# Antibody design against an NAD-dependent epimerase/dehydratase family protein

Target, from Sphingobacteriaceae: MRVLVTGSSGRLGAVTVQHLRTHGHDVTGIDLIPAETTDALIDILNKDAVLAVTQNIDAIIHTAAIHGKHYELNYPREAFIDVNIYGTLNLLNACVTNGISKLLYTSTTSIYGDV

Starting antibody Fv, numbered sequentially along each chain: VH: EVQLQESGPSLVKPSQTLSLTCSVTGDSISRGLWSWIRKFPGNKLEYMGYIFGDGITEYHPSLKSRISITRDTSKNQYYLQLNSVTTEDTATYYCASENLDVWGAGTTVTVSS VL: DIVLTQSPATLSVTPGDSVSLSCRASQSVRQVLHWYQQKSHESPRLLIKYNSVRESGIPSRFSGSGSGTDFTLSINSVETEDFGMYFCQQALKFPTTFGGGTKLEIK

The two are predicted to dock like this:
């Protein structure tokens, strides 16, 4: 199955990518921050990028788009709201446009604050 | 507006280290992704690697053993080091912003004895 | 690495002609393919991102089509400023890779 995983550099996203790959799925990881589990640095607020990367995808696993690594880079609190609302809308619109019938949205425990 | 400019030597001897500087204006290199690309004689482009704003790097696998990309955020500059060069490293070297939408003018480096 | 093969290597045309430049990928890059123009003594210039989105300031005579492994840059009514090198780039998988280029030259 061809699966796109958002938030693929975060804790949950990375484990999800690794698990799906060990089970023979064709996984594309996307995030704003580089990681071994991230194939492309895609901002889900960018509609054109989201439409391009979601062509011929069977399922989207949407993990938290802003996670602890983004906070360590001093992303503003407003970015959390923008990505979690408008980024999710872009993914849903891409599902309609590209004919994707399976979207799983996972909750996150990422906390806005310093350790 | 973002502008990038490469600087460094135009001639390097085989086995030496090639060192280039990219000076960035109009944006802070502490955010985003900053790249090095080279174009060989014959118009072949090769993406060499990047430095992410917080210092995380990733390199083309064929260069990984001899490439280093570093930065100085106080000068708003990032750097390329390529060790143990050969004549096959003769190319025009470009620095470029994230998404490769803004490129420097390029600097031609010849590796010759 | 994903290999991009551009054809033809050279395309000789008269201004006013319409042309198509091909880029073929060794595996699917979906729509995450970009096109660049490079004129003599200049740096590359981004023309089209994500196969079909023109960069700001790019004339409408440039367009991209295709998906997956087969992509085309079309130039309707070539103008004299259009002569130069054209490169495709895939940005789906690291390392990002470029095609070998097509030279568009005056006949």
């Amino acid at each position: 199955m061809r699966v796109l995983v958002t938030g693929s550099s975060g804790r949950l996203g990375a484990v999800t990518v690794q698990h799906l790959r060990t089970h023979g799925h064709d996984v594309t990881g996307i995030d704003l921050i580089p990681a071994e589990t991230t194939d492309a640095l895609i901002d889900i607020l960018n509609k054109d990028a989201v439409l391009a990367v979601t062509q011929n995808i069977d399922a989207i696993i949407h993990t938290a788009a802003i996670h602890g690594k983004h906070y360590e880079l001093n992303y503003p609190r407003e970015a959390f709201i923008d990505v979690n609302i408008y980024g999710t809308l872009n993914l849903l619109n891409a599902c309609v446009t590209n004919g994707i019938s399976k979207l799983l949205y996972t909750s996150t425990t990422s906390i806005y604050g310093d350790v | 507006e973002v502008q990038l400019q490469e600087s460094g030597p135009s001639l390097v001897k085989p086995s030496q280290t090639l060192s280039l500087t990219c000076s960035v204006t109009g944006d802070s290199i502490s955010r985003g992704l900053w790249s090095w690309i080279r174009k060989f004689p014959g118009n072949k482009l090769e993406y060499m690697g990047y430095i992410f704003g917080d210092g995380i790097t990733e390199y083309h696998p064929s260069l990984k053993s001899r490439i280093s990309i570093t930065r100085d955020t106080s000068k708003n500059q990032y750097y390329l080091q390529l060790n143990s060069v050969t004549t096959e490293d003769t190319a025009t070297y470009y620095c470029a912003s994230e998404n490769l939408d803004v490129w420097g003018a390029g600097t031609t480096v010849t590796v010759s004895s | 690495d994903i290999v991009l093969t551009q054809s033809p290597a050279t395309l000789s045309v008269t201004p006013g002609d319409s042309v198509s430049l091909s880029c073929r990928a060794s595996q699917s890059v979906r729509q995450v393919l970009h096109w660049y123009q490079q004129k003599s003594h200049e740096s590359p210039r981004l023309l089209i991102k994500y196969n079909s989105v023109r960069e700001s300031g790019i004339p409408s005579r440039f367009s991209g089509s295709g998906s997956g492994t087969d992509f085309t840059l079309s130039i309707n009514s070539v103008e004299t400023e259009d002569f130069g090198m054209y490169f495709c780039q895939q940005a789906l998988k690291f390392p990002t890779t470029f095609g070998g280029g097509t030279k568009l030259e005056i006949k």

All structures and binding outcomes here come from computation, not experiment.

## The CDR loops of both chains

What does heavy-chain p.Tyr50Leu + light-chain p.Tyr50Asp do to the starting design, the first parent?

Result: The pair is predicted to be very harmful. In the parent, heavy-chain Tyr50 rests on target Pro34, and light-chain Tyr50 covers target Asp48, Ala49 and Ala52. The mutant has no reliable pose. Losing both rings may matter, as may bringing a carboxylate near Asp48.

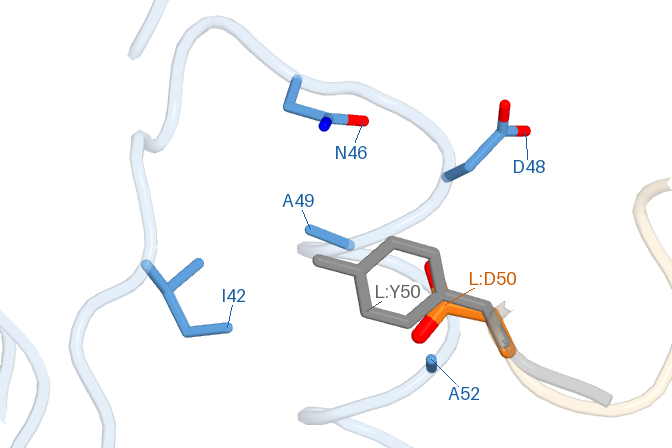
Light-chain p.Tyr50Asp is overlaid on the parent's pose near target Asp48, Ala49 and Ala52, with the old side chain gray, the new orange and target residues blue. Only one of the repeated predictions is pictured each time, with dashes for its possible hydrogen bonds; the text counts only contacts that most of the models share.

How does heavy-chain p.Leu33Ile + light-chain p.Arg30Val + p.Tyr50Lys + p.Leu92Tyr fare?

Result: This mutant is predicted to be very harmful. The parent's leucines only graze the target, but light-chain Arg30 hydrogen-bonds to target Thr28 and the Gln55 backbone, which valine's side chain cannot do. The light-chain Tyr50 ring also goes. With placement uncertain, no single replacement can be blamed.

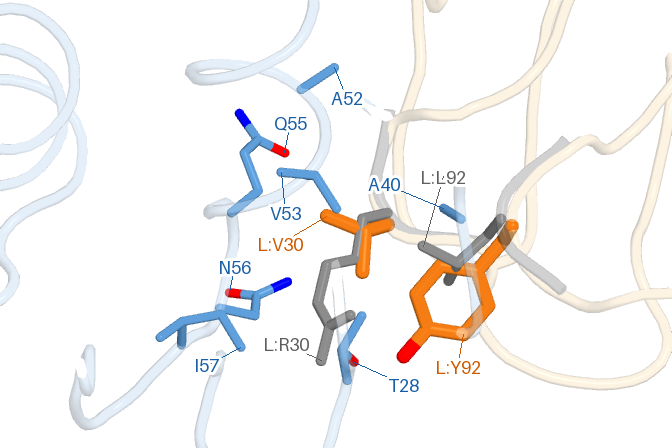
Light-chain p.Arg30Val and p.Leu92Tyr are overlaid on the parent's pose near target Thr28, Ala40, Val53 and Gln55.

Does heavy-chain p.Glu98Ser matter?

Result: It is predicted to be harmless, bringing no gain, so the parent stays. Neither side chain at this CDR-H3 position keeps steady contact with the target. Light-chain Arg30 loses its packing on target Val53 without evident cost.

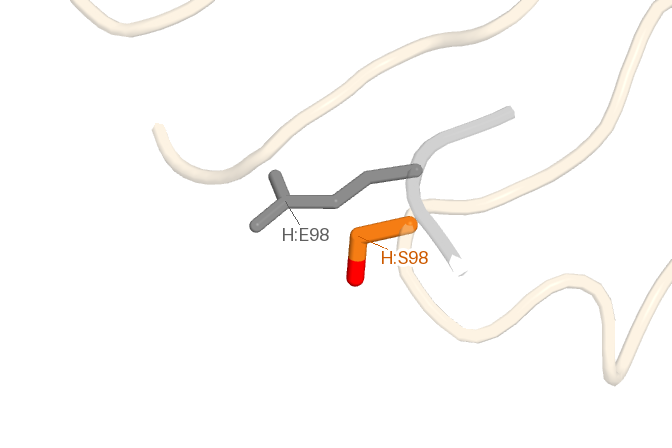
Heavy-chain p.Glu98Ser is shown with no target residue close enough to draw.

What follows from heavy-chain p.Leu33Met + p.Asp54Ser?

Result: The prediction is that they are harmful. In the parent, Leu33 only brushes target Leu41, and Asp54 target Leu73. The mutant cannot be placed confidently, and such faint contacts do not explain the loss.

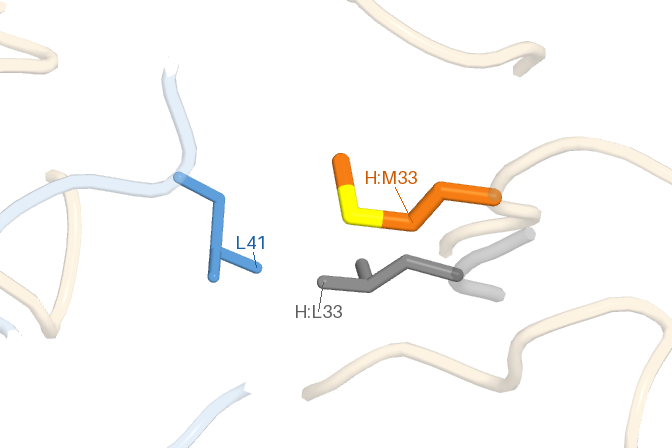
Heavy-chain p.Leu33Met is shown beside target Leu41.

What is the effect of light-chain p.Arg30Lys?

Result: This replacement is predicted to be harmful. Lysine keeps the charge, the packing on target Val53 and the hydrogen bond to the Gln55 backbone. It loses arginine's bond to target Thr28 and packing on Gln55 and Ile57, suggesting that charge alone does not serve this CDR-L1 site.

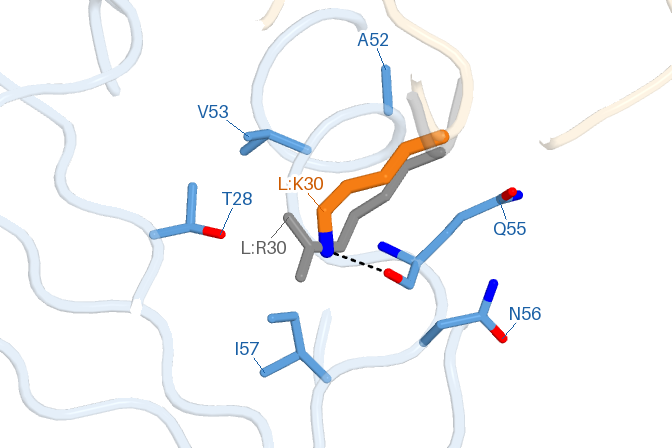
Light-chain p.Arg30Lys is shown among target Thr28, Val53, Gln55 and Ile57.

And light-chain p.Tyr50Leu?

Result: On its own, it is predicted to be very harmful. Tyrosine lies against target Asp48, Ala49 and Ala52, whereas leucine yields no dependable pose. This helical patch probably needs a broad, flat ring, which would also fit the results of the mutants carrying aspartate or lysine here.

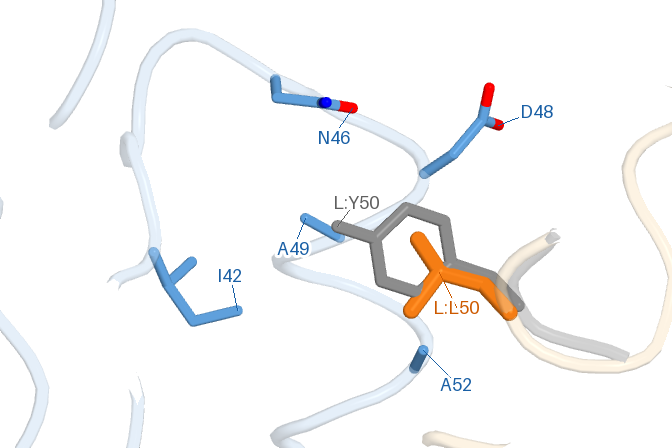
Light-chain p.Tyr50Leu is overlaid on the parent's pose beside target Asp48, Ala49 and Ala52.

What about heavy-chain p.Leu33Thr + p.Phe52Ser + p.Ile56Leu + light-chain p.Arg30Leu?

Result: Together they are predicted to be very harmful. The mutant gives up heavy-chain Phe52, which packs against target Ile33, Pro34 and Leu73, along with light-chain Arg30's hydrogen-bonding side chain. Both losses could contribute, though the pose is too uncertain to tell.

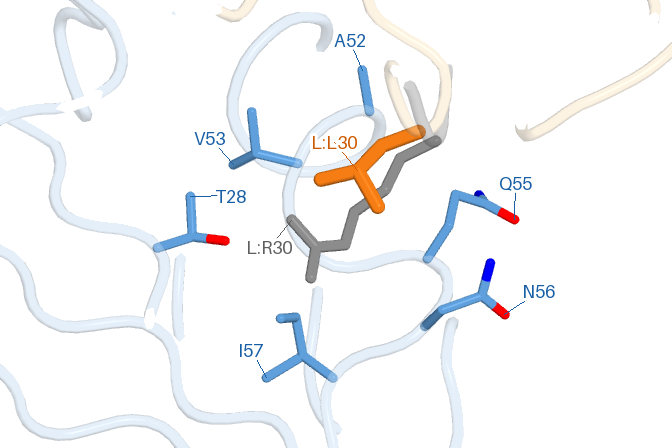
Light-chain p.Arg30Leu is shown near target Thr28, Val53, Gln55 and Ile57.

## The target's Pro34 loop, Asp26 strand and Gln55 loop

How does heavy-chain p.Ile56Tyr + light-chain p.Lys93Arg compare with the parent?

Result: The pair is predicted to be helpful, and this mutant becomes the parent. Heavy-chain Ile56 hardly reaches target Pro34, while tyrosine packs on Pro34 and Ala35. Light-chain Lys93 only skims target Asp39, while arginine forms salt bridges with Asp26 and Asp39 and hydrogen-bonds to Thr28 and the Val27 backbone. Its forked, positive tip suits these acids, despite target Arg21 nearby. Either replacement could supply the gain.

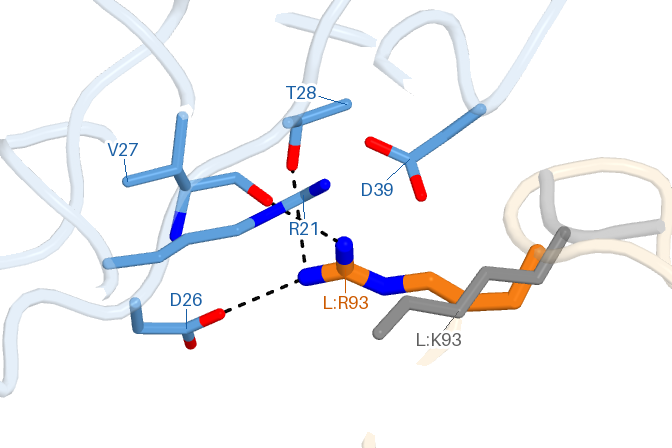
Light-chain p.Lys93Arg is shown with target Arg21, Asp26, Val27, Thr28 and Asp39.

What happens with heavy-chain p.Tyr56Phe?

Result: The change is predicted to be harmless but no better, so tyrosine stays. Phenylalanine keeps the contact with target Pro34 and drops that with Ala35, suggesting that the hydroxyl adds little to the ring.

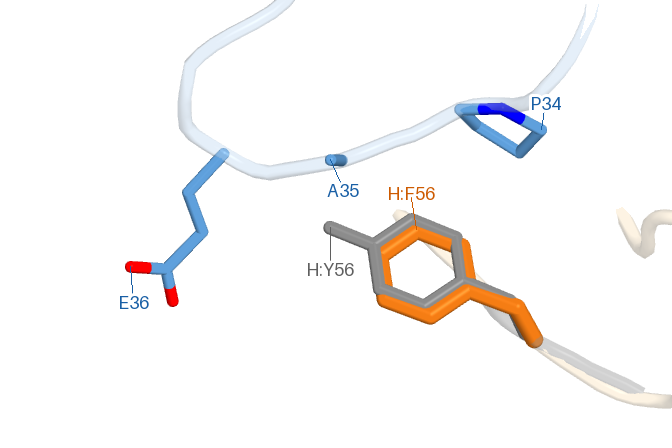
Heavy-chain p.Tyr56Phe is shown beside target Pro34, Ala35 and Glu36.

How does light-chain p.Arg30Asn fare?

Result: Asparagine is predicted to be helpful and is carried forward. It retains arginine's hydrogen bonds to the backbone of target Val53 and Gln55, though not the Thr28 bond or the packing on Val53 and Ile57. Light-chain Ser28 gains a bond to target Asn56. A short amide may fit this loop more neatly than arginine or lysine, especially with light-chain Arg93 now engaging Thr28.

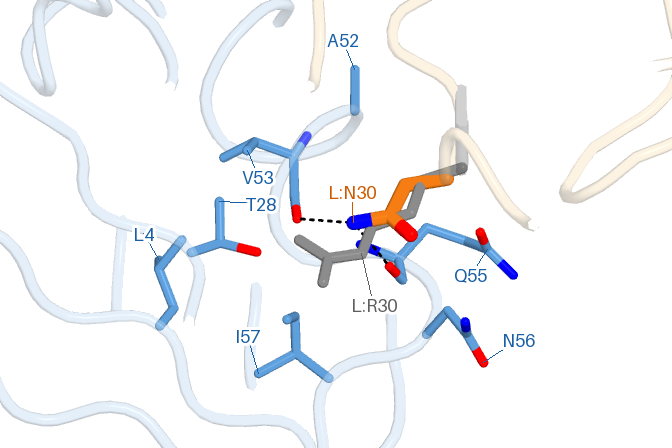
Light-chain p.Arg30Asn is shown with target Thr28, Val53, Gln55 and Asn56.

What does light-chain p.Asn30His + p.Arg93Lys do?

Result: This combination is predicted to be harmful. Histidine keeps both backbone bonds and adds packing on target Val53 and Ile57. Lysine keeps the salt bridge to target Asp26 but loses the Asp39 bridge and Thr28 bond. The cost could lie in those losses or in histidine's bulk.

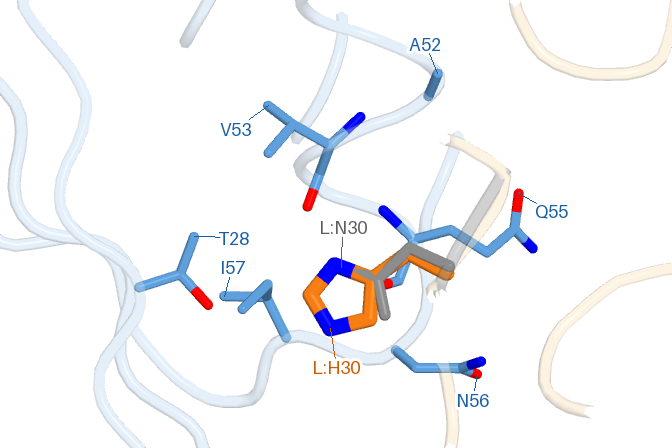
Light-chain p.Asn30His is shown near target Val53, Gln55 and Ile57.

## The target's Asp48 helix and surrounding loops

What comes of light-chain p.Val53Met?

Result: Methionine is predicted to be harmful. Both side chains lie against target Asp48, so the contacts do not account for the difference.

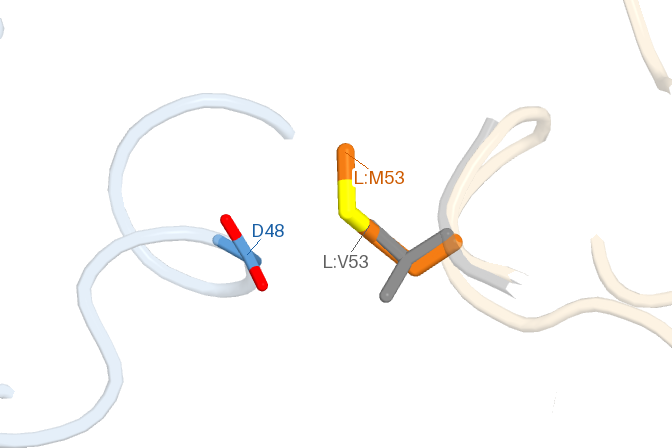
Light-chain p.Val53Met is shown beside target Asp48.

What about heavy-chain p.Phe52Leu + light-chain p.Ser28Thr + p.Asn30Asp + p.Leu92Asn?

Result: The set is predicted to be very harmful, and no trustworthy pose emerges. It removes the heavy-chain ring from target Ile33 and Pro34. Also, aspartate at light-chain position 30 cannot donate side-chain hydrogen bonds to the target backbone as asparagine can. These are plausible causes, but neither is isolated.

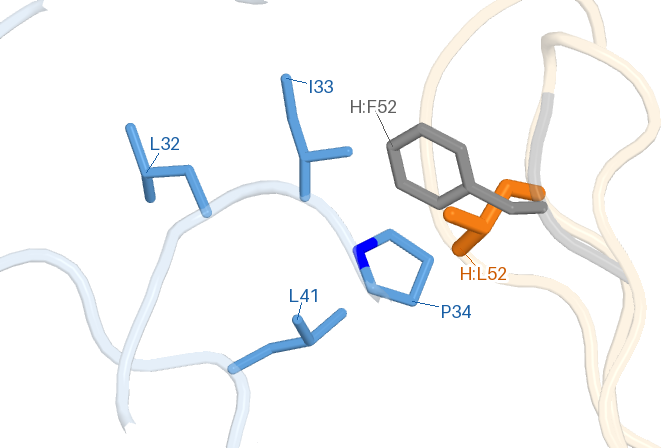
Heavy-chain p.Phe52Leu is overlaid on the parent's pose near target Leu32, Ile33, Pro34 and Leu41.

How does heavy-chain p.Phe52Tyr + p.Glu58Arg + light-chain p.Gln31Gly + p.Phe94Gln perform?

Result: These replacements are predicted to be helpful as a group, and all enter the parent. Heavy-chain Tyr52 preserves the packing on target Ile33 and Pro34. Heavy-chain Arg58 hydrogen-bonds to the target Thr38 backbone, where glutamate only grazed Glu36, so it may also relieve repulsion between acids. Light-chain Gly31 keeps the backbone-to-backbone bond with target Ala52 and trades glutamine's packing for a bond from its own backbone to Gln55. Light-chain Asn30 gains packing on target Val53, while position 94 stays marginal.

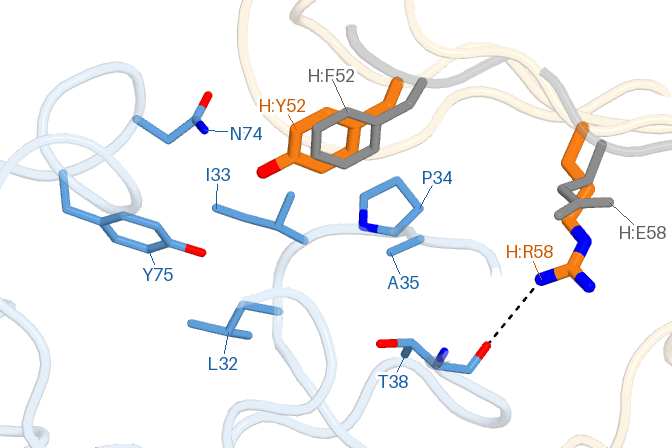
Heavy-chain p.Phe52Tyr and p.Glu58Arg are shown with target Ile33, Pro34, Ala35 and Thr38.

## Around target Thr28 and Asp39

What is the effect of heavy-chain p.Tyr56Asp + light-chain p.Leu92Lys?

Result: The mutant is predicted to be harmful. Lysine gains a hydrogen bond and packing at target Thr28, which leucine scarcely reaches, but aspartate loses the ring's hold on target Pro34. Three other hydrogen bonds disappear: heavy-chain Arg58 to target Thr38, light-chain Ser28 to target Asn56, and light-chain Arg93 to target Val27. The losses seem to outweigh the local gain.

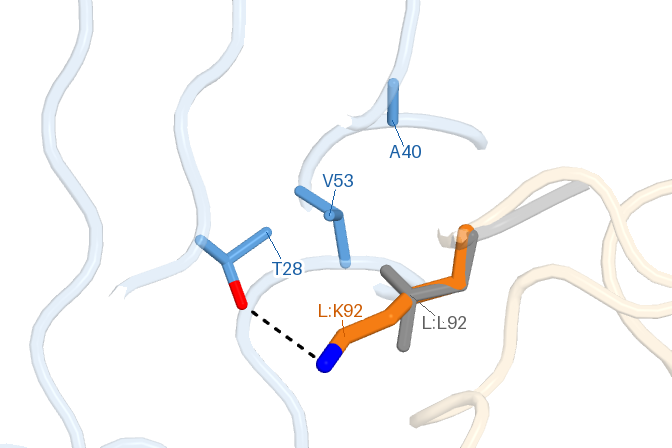
Light-chain p.Leu92Lys is shown near target Thr28, Ala40 and Val53.

What happens with light-chain p.Ser52Asn + p.Arg93Lys?

Result: The pair is predicted to be harmless, and the parent is retained. Position 52 has no lasting target contact either way. Lysine loses the salt bridge to target Asp39 but keeps the Asp26 bridge and, this time, both the Val27 and Thr28 bonds. Light-chain Gln94 now packs on Asp39. Lysine can apparently stand in for arginine in this setting.

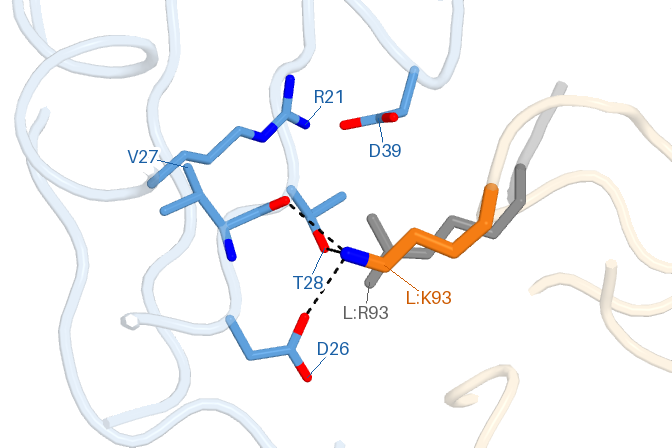
Light-chain p.Arg93Lys is shown with target Arg21, Asp26, Val27, Thr28 and Asp39.

And heavy-chain p.Tyr50Trp + p.Arg58Trp + light-chain p.Gly31Glu + p.Arg93Asn?

Result: In combination they are predicted to be harmful. Heavy-chain Trp50 still meets target Pro34, but Tyr56 no longer does, and Trp58 loses the bond to target Thr38. Light-chain Glu31 trades the bond to target Gln55 for packing. Short, neutral light-chain Asn93 loses arginine's salt bridges and hydrogen bonds, a likely but unproven contributor.

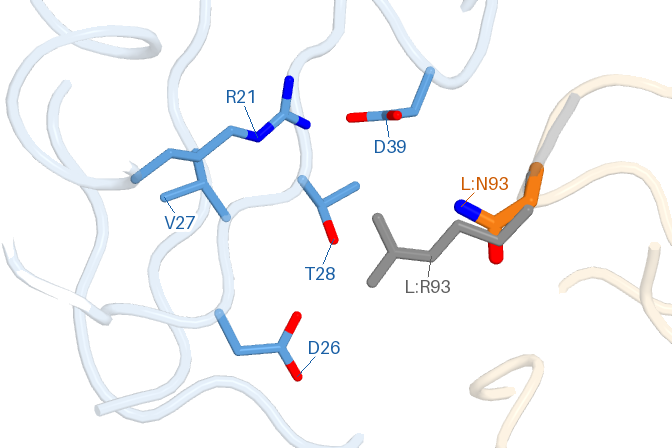
Light-chain p.Arg93Asn is shown near target Asp26, Val27, Thr28 and Asp39.

## The whole interface

The best design carries heavy-chain p.Phe52Tyr + p.Ile56Tyr + p.Glu58Arg and light-chain p.Arg30Asn + p.Gln31Gly + p.Lys93Arg + p.Phe94Gln. It is predicted to be far better than the start, with a confidently modelled interface.

Its sequence: VH: EVQLQESGPSLVKPSQTLSLTCSVTGDSISRGLWSWIRKFPGNKLEYMGYIYGDGYTRYHPSLKSRISITRDTSKNQYYLQLNSVTTEDTATYYCASENLDVWGAGTTVTVSS VL: DIVLTQSPATLSVTPGDSVSLSCRASQSVNGVLHWYQQKSHESPRLLIKYNSVRESGIPSRFSGSGSGTDFTLSINSVETEDFGMYFCQQALRQPTTFGGGTKLEIK

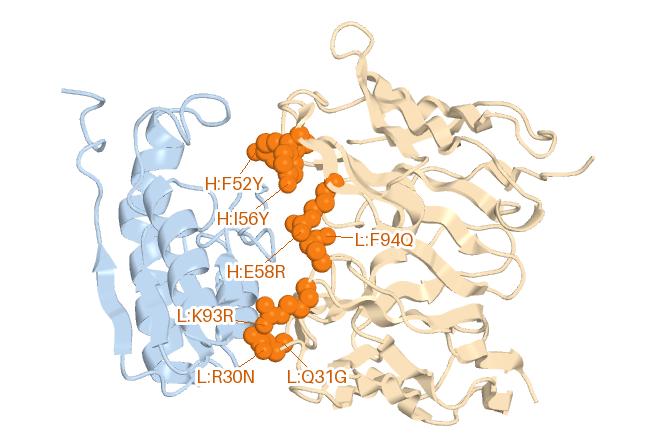
The whole complex shows the target in pale blue, the binder in pale orange and side chains that differ from the start as orange spheres.

The predictions favor aromatic rings on two target patches: light-chain Tyr50 over Asp48, Ala49 and Ala52, and heavy-chain positions 50, 52 and 56 around Ile33 and Pro34. Tyrosine and phenylalanine serve about equally at heavy-chain position 56.

Along target Ala52 to Asn56, they favor compact light-chain residues: Ser28, Asn30 and Gly31 for hydrogen bonds, and Val32 for packing. They also favor a long, positive side chain at light-chain position 93, facing target Asp26, Thr28 and Asp39. Heavy-chain Arg58, reaching the target Thr38 backbone, is supported only as part of a group.

The predictions argue against leucine at light-chain position 50, lysine at light-chain position 30 and methionine in place of light-chain Val53. With less certainty, since those replacements come in groups, they also disfavor removing the heavy-chain rings around target Pro34 or the positive charge facing target Asp26.